# Nanobody mutations against a DUF4325 domain-containing protein

The target is a DUF4325 domain-containing protein from Pseudomonadota.

Target sequence: MTTINVANDFSKWPAGRYRGDGPYSGEVFRDDVLVPALARAEIVEVQLDGARGYGSSFLEEAFGGLARLGKYTRQQLKERLKIVSLEDPSLPAEILFYIEKH

Starting nanobody, numbered sequentially along the chain: AVQLQASGGGFVQPGGSLRLSCAASGFTSSIDRMGWFRQAPGKEREFVSAIKWNDGIAYYADSVKGRFTISRDNSKNTVYLQMNSLRAEDTATYYCAAIEFIEGDPPYLYFYWGQGTQVTVSS

The two are predicted to dock like this:
């Protein structure tokens, strides 16, 4: 298992959907952080606490976009991603929704 | 300051229905989403449902899918939770929540809590 701490390992201010929106966007997080981590570990834990919040565009592109890539099935993503969010307990359910929709 | 006024709680028998509402005021920027959380005595606060303000897309905790429906009225800055087929385990204090999106460099989100409204499901 590997752990990605978004605030410490990526950004305290994740924002935007596409790479063109900025260096801490959902597309950047998906392609540069999530995909490589899933390639290296069976279980990837994503610790969301400590950042200034997560907009739906960021989350949908990072996680819904991950499902859209087609590298992993929805069931694989549900089993292999472990979302931790004590500060905002709505985030695991929102992320699962985006994964399941696409 | 952002104010969230929740109402509609009460006592209901198992299988019954209630409708919660929450009116929001005091936002100076855009609402990203509004939603509902609940907390039973001795338990952690848990997510129930949320709705995206711009497009109306809604999502739910697994425990309430198919029984609860969230909706919004943008003209009144109000979110609603229709709770059907209520069960004893739905007994909790229900909290309205809102997330404000603050434009900036970097942009950021503020999470606001309303006062709770009690829902009691009992024979």
């Amino acid at each position: 298992m590997t752990t990605i701490n978004v605030a410490n390992d990526f950004s305290k201010w994740p924002a935007g959907r596409y790479r063109g929106d900025g260096p801490y966007s959902g597309e950047v997080f998906r392609d540069d952080v999530l995909v490589p981590a899933l390639a290296r570990a069976e279980i990837v834990e994503v610790q969301l606490d400590g950042a200034r919040g997560y907009g739906s565009s960021f989350l949908e592109e990072a996680f819904g976009g991950l499902a859209r890539l087609g590298k992993y099935t929805r069931q694989q993503l549900k089993e292999r991603l472990k979302i931790v969010s004590l500060e905002d307990p709505s985030l695991p359910a929102e992320i699962l929704f985006y994964i399941e929709k696409h | 300051a952002v104010q969230l006024q929740a109402s509609g709680g009460g006592f209901v028998q198992p299988g019954g229905s209630l409708r919660l509402s929450c009116a929001a005021s005091g936002f100076t920027s855009s609402i990203d989403r509004m939603g509902w959380f609940r907390q039973a005595p001795g338990k952690e606060r848990e997510f129930v449902s949320a709705i995206k303000w711009n497009d109306g897309i809604a999502y739910y905790a697994d425990s309430v899918k198919g029984r609860f429906t969230i909706s919004r009225d943008n003209s009144k800055n109000t979110v609603y939770l229709q709770m059907n087929s209520l069960r004893a385990e739905d007994t909790a204090t229900y909290y309205c929540a809102a997330i404000e999106f603050i434009e900036g460099d970097p942009p950021y989100l503020y999470f606001y809590w309303g006062q709770g409204t009690q829902v009691t499901v009992s024979s």

Every structure and binding outcome here comes from computation, not from experimental measurement.

## 1. D32S and P107L

Q: What happens when the starting nanobody takes D32S in CDR1 and P107L in CDR3?

A: The predicted effect is negative, so neither mutation is kept. They remove a negative charge and a rigid proline, but neither design can be placed reliably on the target, so contacts offer no explanation.

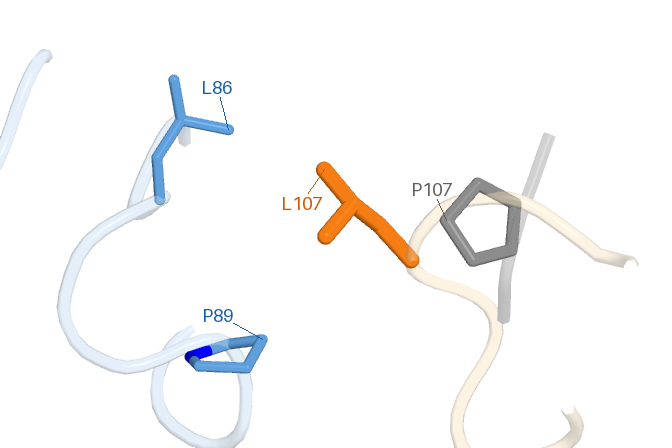
P107L near target L86 and P89, with the old binder laid onto the new pose, the old side chain gray, the new one orange and target residues blue. These views use one predicted model apiece and draw its polar contacts as dashes; the text follows the consensus of the predictions, so the two can differ.

## 2. R33G

Q: How does R33G in CDR1 compare with the starting design?

A: It has a negative predicted effect and is dropped. Glycine removes a long, positively charged side chain and loosens the backbone. With both binding modes uncertain, the cause remains open.

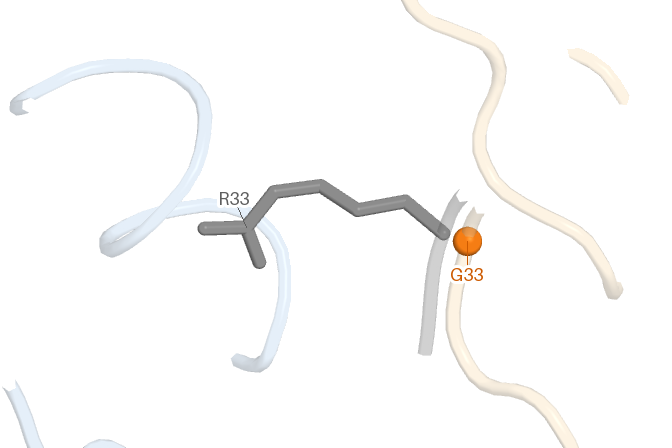
R33G, with the old binder laid onto the new pose and no target residue close enough to draw.

## 3. D32L and P106F

Q: What comes of pairing D32L in CDR1 with P106F in CDR3?

A: The pair's predicted effect is negative, and the starting design stays. Both mutations add hydrophobic surface, but no dependable complex emerges in which to judge either one.

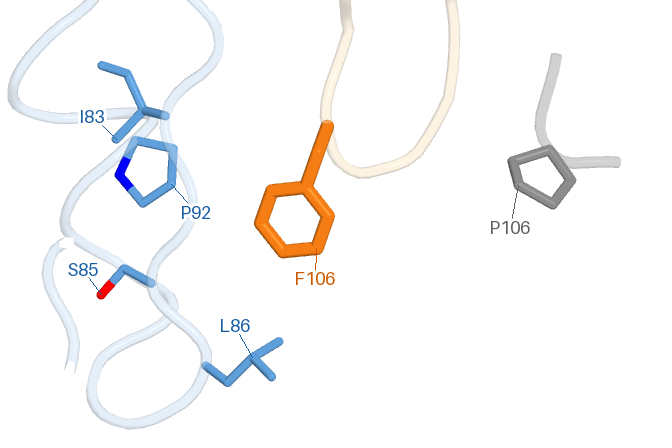
P106F near target I83, S85, L86 and P92, with the old binder laid onto the new pose.

## 4. K52F

Q: What does K52F in CDR2 do?

A: Trading this charged lysine for an aromatic ring has a negative predicted effect. The nanobody's placement is still unresolved, so no particular contact can be blamed. Lysine stays.

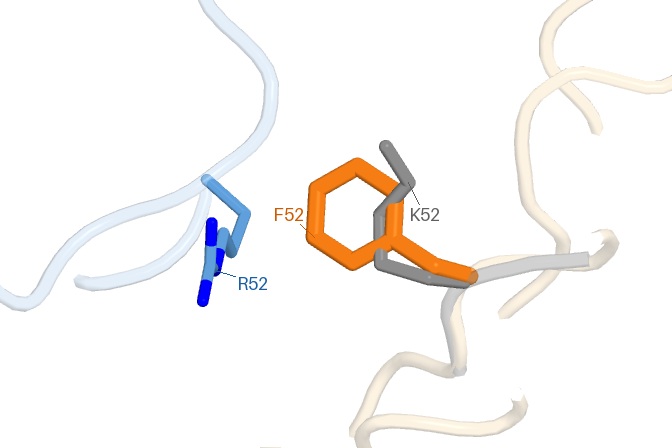
Binder K52F near target R52, with the old binder laid onto the new pose.

## 5. A58W

Q: How does the candidate with A58W in CDR2 fare?

A: The predicted effect is positive, making this the best design so far. The nanobody now has a credible position on the target, although the tryptophan only grazes target F97. So light a contact hardly explains the gain, and the large ring may instead act by shaping its own loop.

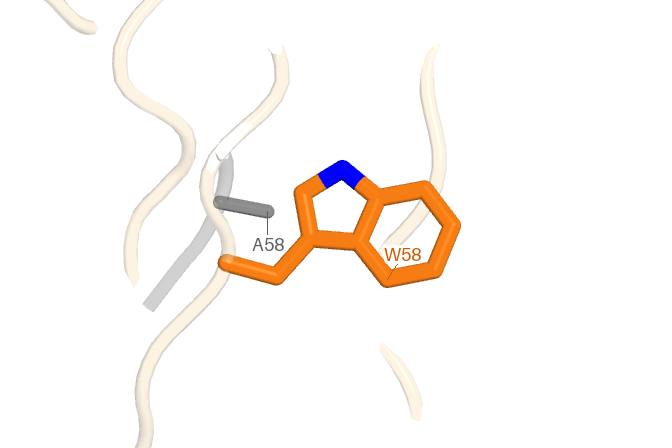
A58W, with no target residue close enough to draw.

## 6. D32E

Q: With W58 carried forward, what follows from D32E in CDR1?

A: A strongly negative predicted effect follows, and the mutation is discarded. The aspartate only brushes target S56, yet with glutamate the binding mode becomes uncertain. The charge is the same, so the extra length may matter, though the contacts do not show how.

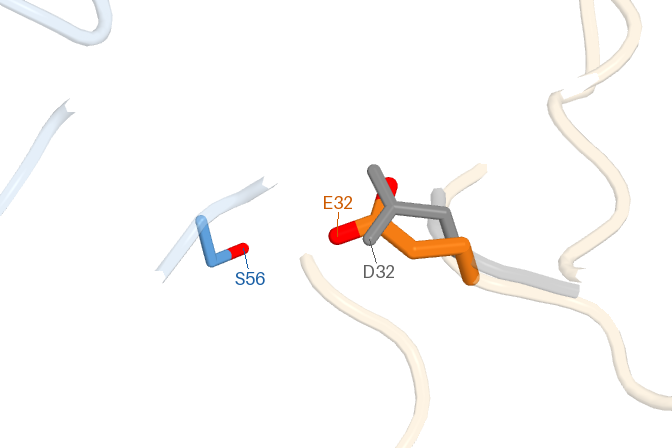
D32E near target S56, with the variant laid onto the earlier design's pose.

## 7. S30A, R33K and F101R

Q: What is the result of S30A and R33K in CDR1 together with F101R in CDR3?

A: Their predicted effect is positive, and all three enter the best design so far. Binder R33 forms a salt bridge with target D88 and a hydrogen bond to target S90. Lysine keeps both and adds a salt bridge to target E94, perhaps because its compact charged tip fits between the two acids.

Binder positions 30 and 101 make no lasting contact before or after, while packing against target P89 passes from binder F47 to F111. The new bridge is a plausible contributor, but no mutation is isolated.

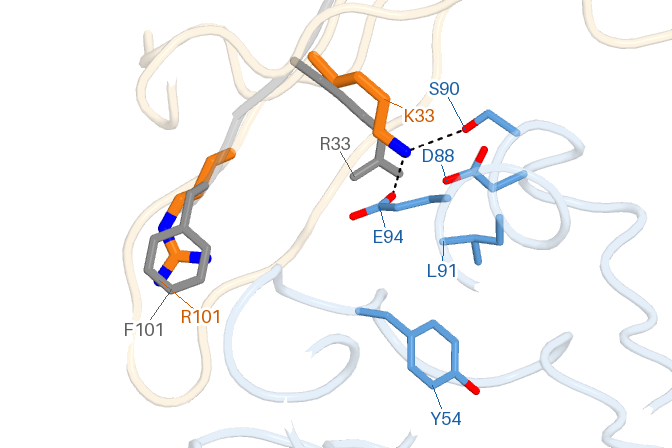
R33K and F101R, with target Y54, D88, S90, L91 and E94.

## 8. K52R and I99F

Q: How do K52R in CDR2 and I99F in CDR3 perform together?

A: This candidate shows a positive predicted effect and becomes the best design so far. Binder K52 hydrogen-bonds to target S56 and both packs against and forms a salt bridge with target E94. Arginine, with its broader charged group, keeps the bridge, hydrogen-bonds to the backbone of target Y54 and lies against target G55 and S56.

Meanwhile, binder F99 rests against target D88, which isoleucine scarcely reaches. Either mutation could account for the gain.

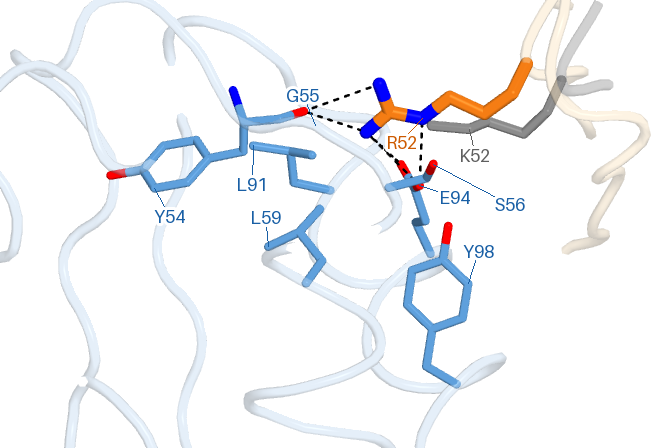
Binder K52R among target residues including Y54, G55, S56 and E94.

## 9. P106N

Q: What happens with P106N in CDR3?

A: The predicted effect is sharply negative, so proline stays. Binder P106 sits against target R52, whereas the asparagine variant has no reliable placement. Proline's ring may both supply a packing surface and hold the loop in a suitable shape.

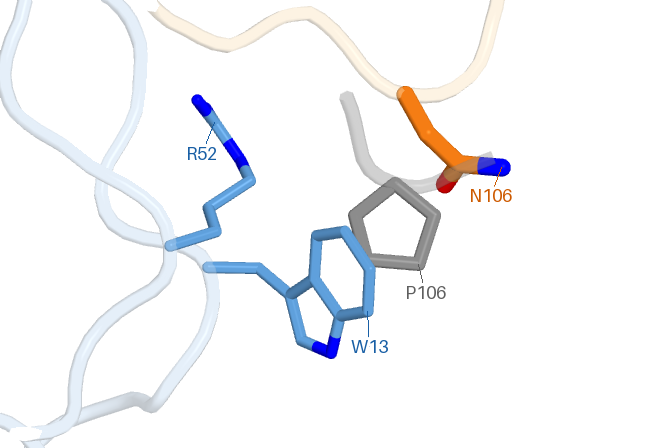
P106N beside target W13 and R52.

## 10. R52Y, Y108F and L109V

Q: What does R52Y in CDR2 do alongside Y108F and L109V in CDR3?

A: The set is rejected, with a strongly negative predicted effect. Binder Y52 contacts target S56 and hydrogen-bonds to target E94, but loses arginine's salt bridge and backbone bond. The shorter V109 only skims target R52, where leucine packs against target R52 and G53. Binder position 108 has no stable contact either way.

Binder D55 also loses its hydrogen bond to target S56, while binder W58 and K65 gain packing on target F97. Lost charge and reduced CDR3 packing are both plausible causes.

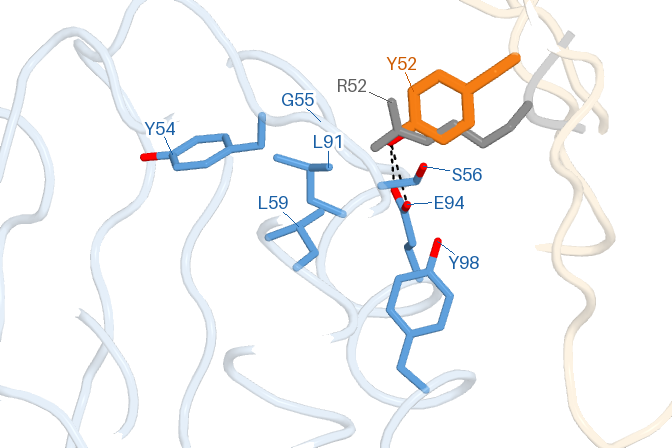
Binder R52Y among target residues including Y54, G55, S56 and E94.

## 11. W53Y

Q: How does W53Y in CDR2 turn out?

A: The predicted effect is roughly neutral, and the best design so far retains tryptophan. Neither ring makes a persistent target contact, which fits the lack of change.

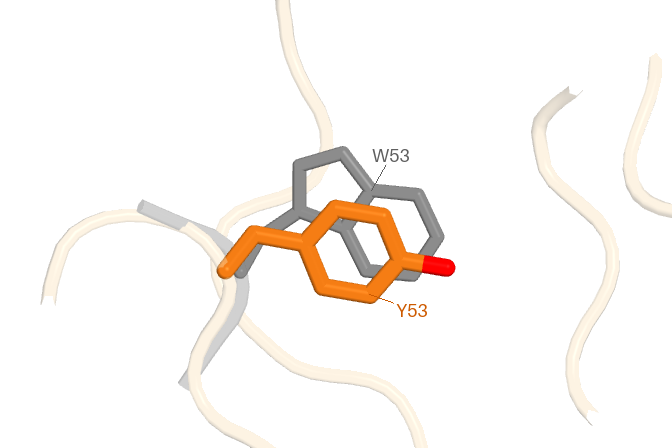
W53Y, with no target residue near enough to show.

## 12. P107W

Q: What comes of P107W in CDR3?

A: Its predicted effect is strongly negative, and it is not kept. Proline lightly touches target R52, while with tryptophan the complex is no longer well defined. The bulky ring may be hard to accommodate here, though no contact confirms that.

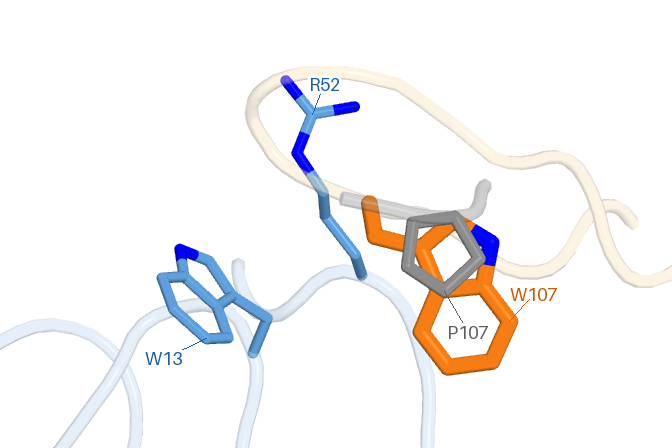
P107W near target W13 and R52, with the variant laid onto the earlier design's pose.

## 13. Y59M

Q: How does the design respond to Y59M in CDR2?

A: The predicted effect is negative, leaving tyrosine in place. Binder Y59 hydrogen-bonds to target S90 and E94 and packs along the target helix at A93, E94 and F97. Methionine keeps only the packing on the last two. This surface seems to suit a broad ring with a polar tip.

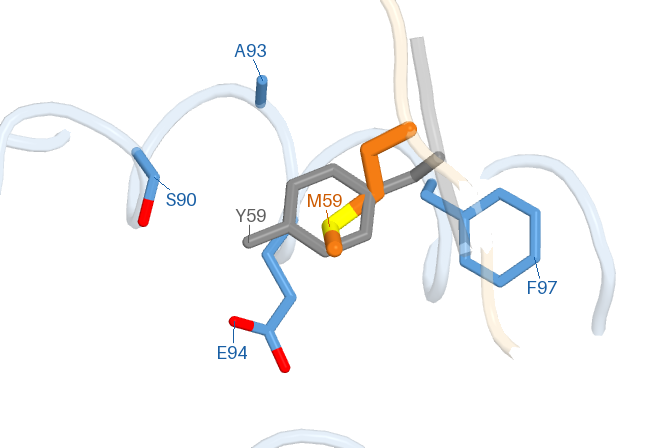
Y59M against target S90, A93, E94 and F97.

## 14. K33R, R52K and Y108L

Q: What happens when K33R in CDR1, R52K in CDR2 and Y108L in CDR3 are combined?

A: Together they have a strongly negative predicted effect, and none is adopted. Binder K33 bridges to target D88 and E94, and binder R52 to target E94, while binder Y108 has no steady partner. The candidate preserves the charges but cannot be placed with confidence.

Side-chain shape may matter. However, binder R33 and K52 both make contacts in candidate 5, so Y108L or the changed surroundings could also be responsible.

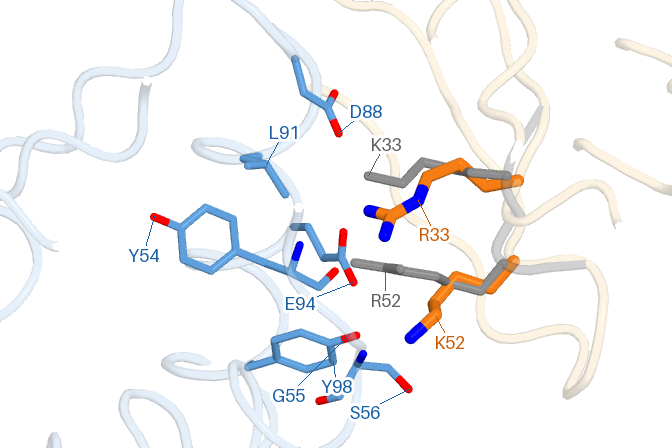
Binder R52K and K33R near target Y54, G55, S56, D88 and E94, with the variant laid onto the earlier design's pose.

## 15. D55F, Y59T and F99M

Q: How do D55F and Y59T in CDR2 fare with F99M in CDR3?

A: The predicted effect is heavily negative, so all three are dropped. Binder F55 loses aspartate's hydrogen bond to target S56. Binder T59 still packs along the helix but lacks the bonds to target S90 and E94, probably because its hydroxyl cannot reach. Binder M99 merely brushes target Y54 and D88, giving up phenylalanine's packing on the latter.

Elsewhere, binder L109 gains packing on target Y54, and target E100 loses both a salt bridge with binder K65 and an unfavorable closeness to binder D62. These contributions cannot be separated.

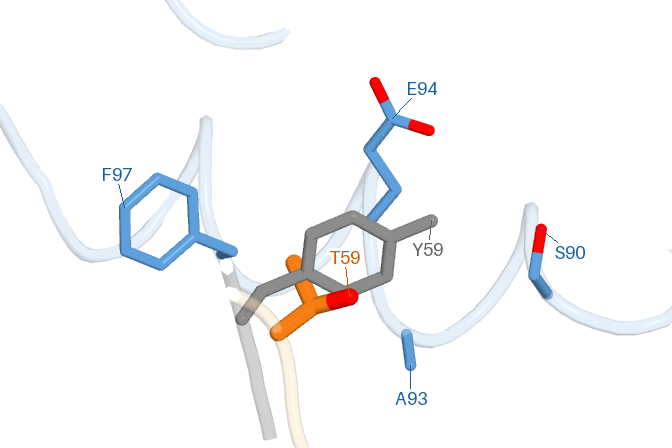
Y59T against target S90, A93, E94 and F97.

## 16. F111W

Q: What does F111W in CDR3 do?

A: With a positive predicted effect, it joins the best design so far. Phenylalanine packs against target P89. Tryptophan covers target D88 as well and hydrogen-bonds to the backbone of target E87. Its larger ring and NH donor appear to suit this target loop, even though binder F37 loses contact with target S90.

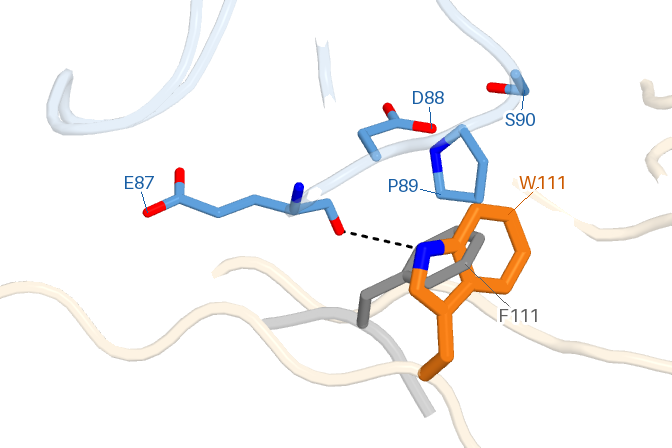
F111W beside target E87, D88, P89 and S90.

## 17. Y59I

Q: With W111 carried forward, how does Y59I in CDR2 compare?

A: A large negative predicted effect rules it out. Isoleucine keeps packing on target A93 and E94 but loses target F97, along with both the packing and the hydrogen bond at target S90. As with methionine, a hydrophobic side chain seems insufficient without tyrosine's reach and hydroxyl.

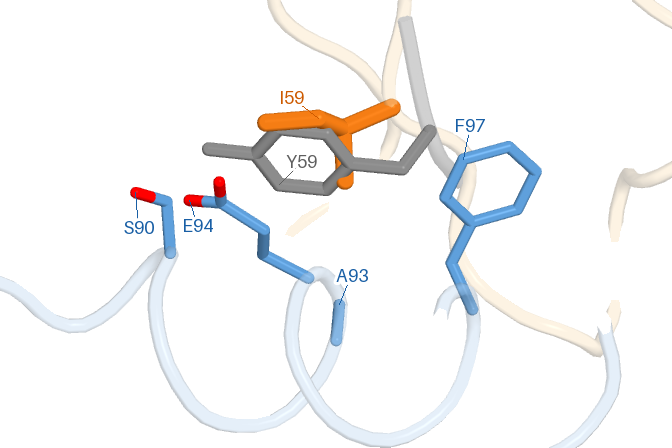
Y59I against target S90, A93, E94 and F97.

## 18. R52L

Q: What is the result of R52L in CDR2?

A: The predicted effect is strongly negative, and arginine remains. Leucine touches target Y98 but gives up all of arginine's contacts, including the salt bridge to target E94 and the backbone bond to target Y54. Binder Y59 and F99 also lose packing on target S90 and D88, respectively. This single mutation suggests that the site favors a long, positively charged hydrogen-bond donor.

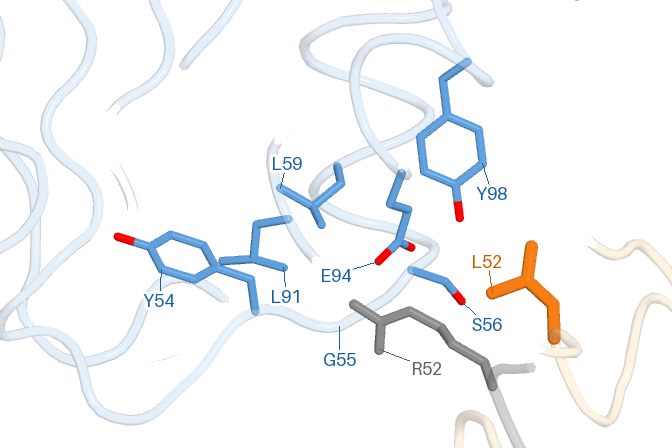
Binder R52L among target residues including Y54, S56, E94 and Y98.

## 19. D32L, D55T and P107Q

Q: What follows from D32L in CDR1, D55T in CDR2 and P107Q in CDR3?

A: The combined predicted effect is positive, and all three are kept. Binder position 32 has no lasting contact before or after, and Q107 lies against target R52 as proline does. Binder T55 only grazes target S56, losing a hydrogen bond, and binder W111 loses its packing on target P89. The contacts do not explain the gain, although removing two negative charges might help against an acidic patch.

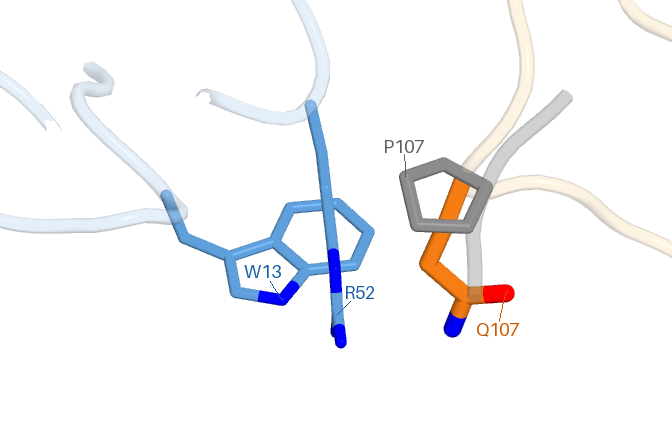
P107Q beside target W13 and R52.

## The best design and what the predictions favor

Candidate 19 is the best overall, with a confidently modelled interface and a strongly positive predicted effect relative to the start. It carries S30A, D32L, R33K, K52R, D55T, A58W, I99F, F101R, P107Q and F111W.

Final sequence: AVQLQASGGGFVQPGGSLRLSCAASGFTSAILKMGWFRQAPGKEREFVSAIRWNTGIWYYADSVKGRFTISRDNSKNTVYLQMNSLRAEDTATYYCAAFERIEGDPQYLYWYWGQGTQVTVSS

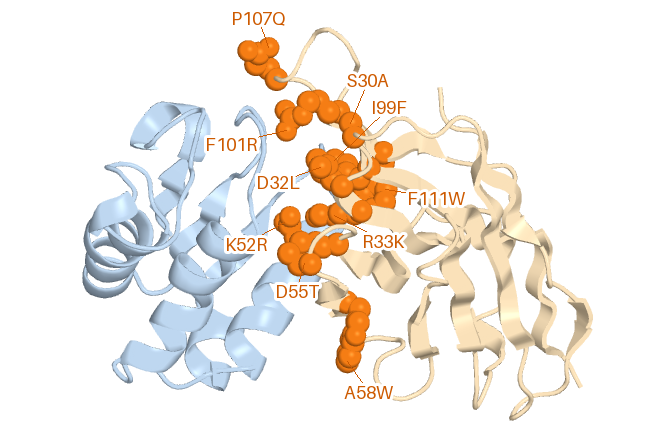
The whole final complex, with the target pale blue, the binder pale orange and side chains that differ from the start as orange spheres.

The predictions favor positive charges facing the target's acids. Binder K33 bridges target D88 and E94, binder R52 links target E94 to the backbone of target Y54, and the binder's framework K65 pairs with target E100.

Around these charges, they favor aromatic side chains, especially ones that can hydrogen-bond. Binder Y59 lies along the target helix and bonds to target S90, while binder W111 bonds to target D88 and packs against it along with binder F99. Binder F37, F47 and I57 add hydrophobic packing from target P89 to F97. Tryptophan is also favored at binder position 58, despite little direct contact.

The binder changes to avoid are uncharged replacements at 52, nonaromatic ones at 59, glutamate at 32, asparagine in place of P106 and tryptophan at 107. Glutamine at 107 and loss of the D55 hydrogen bond appear tolerable, at least in the combination modelled.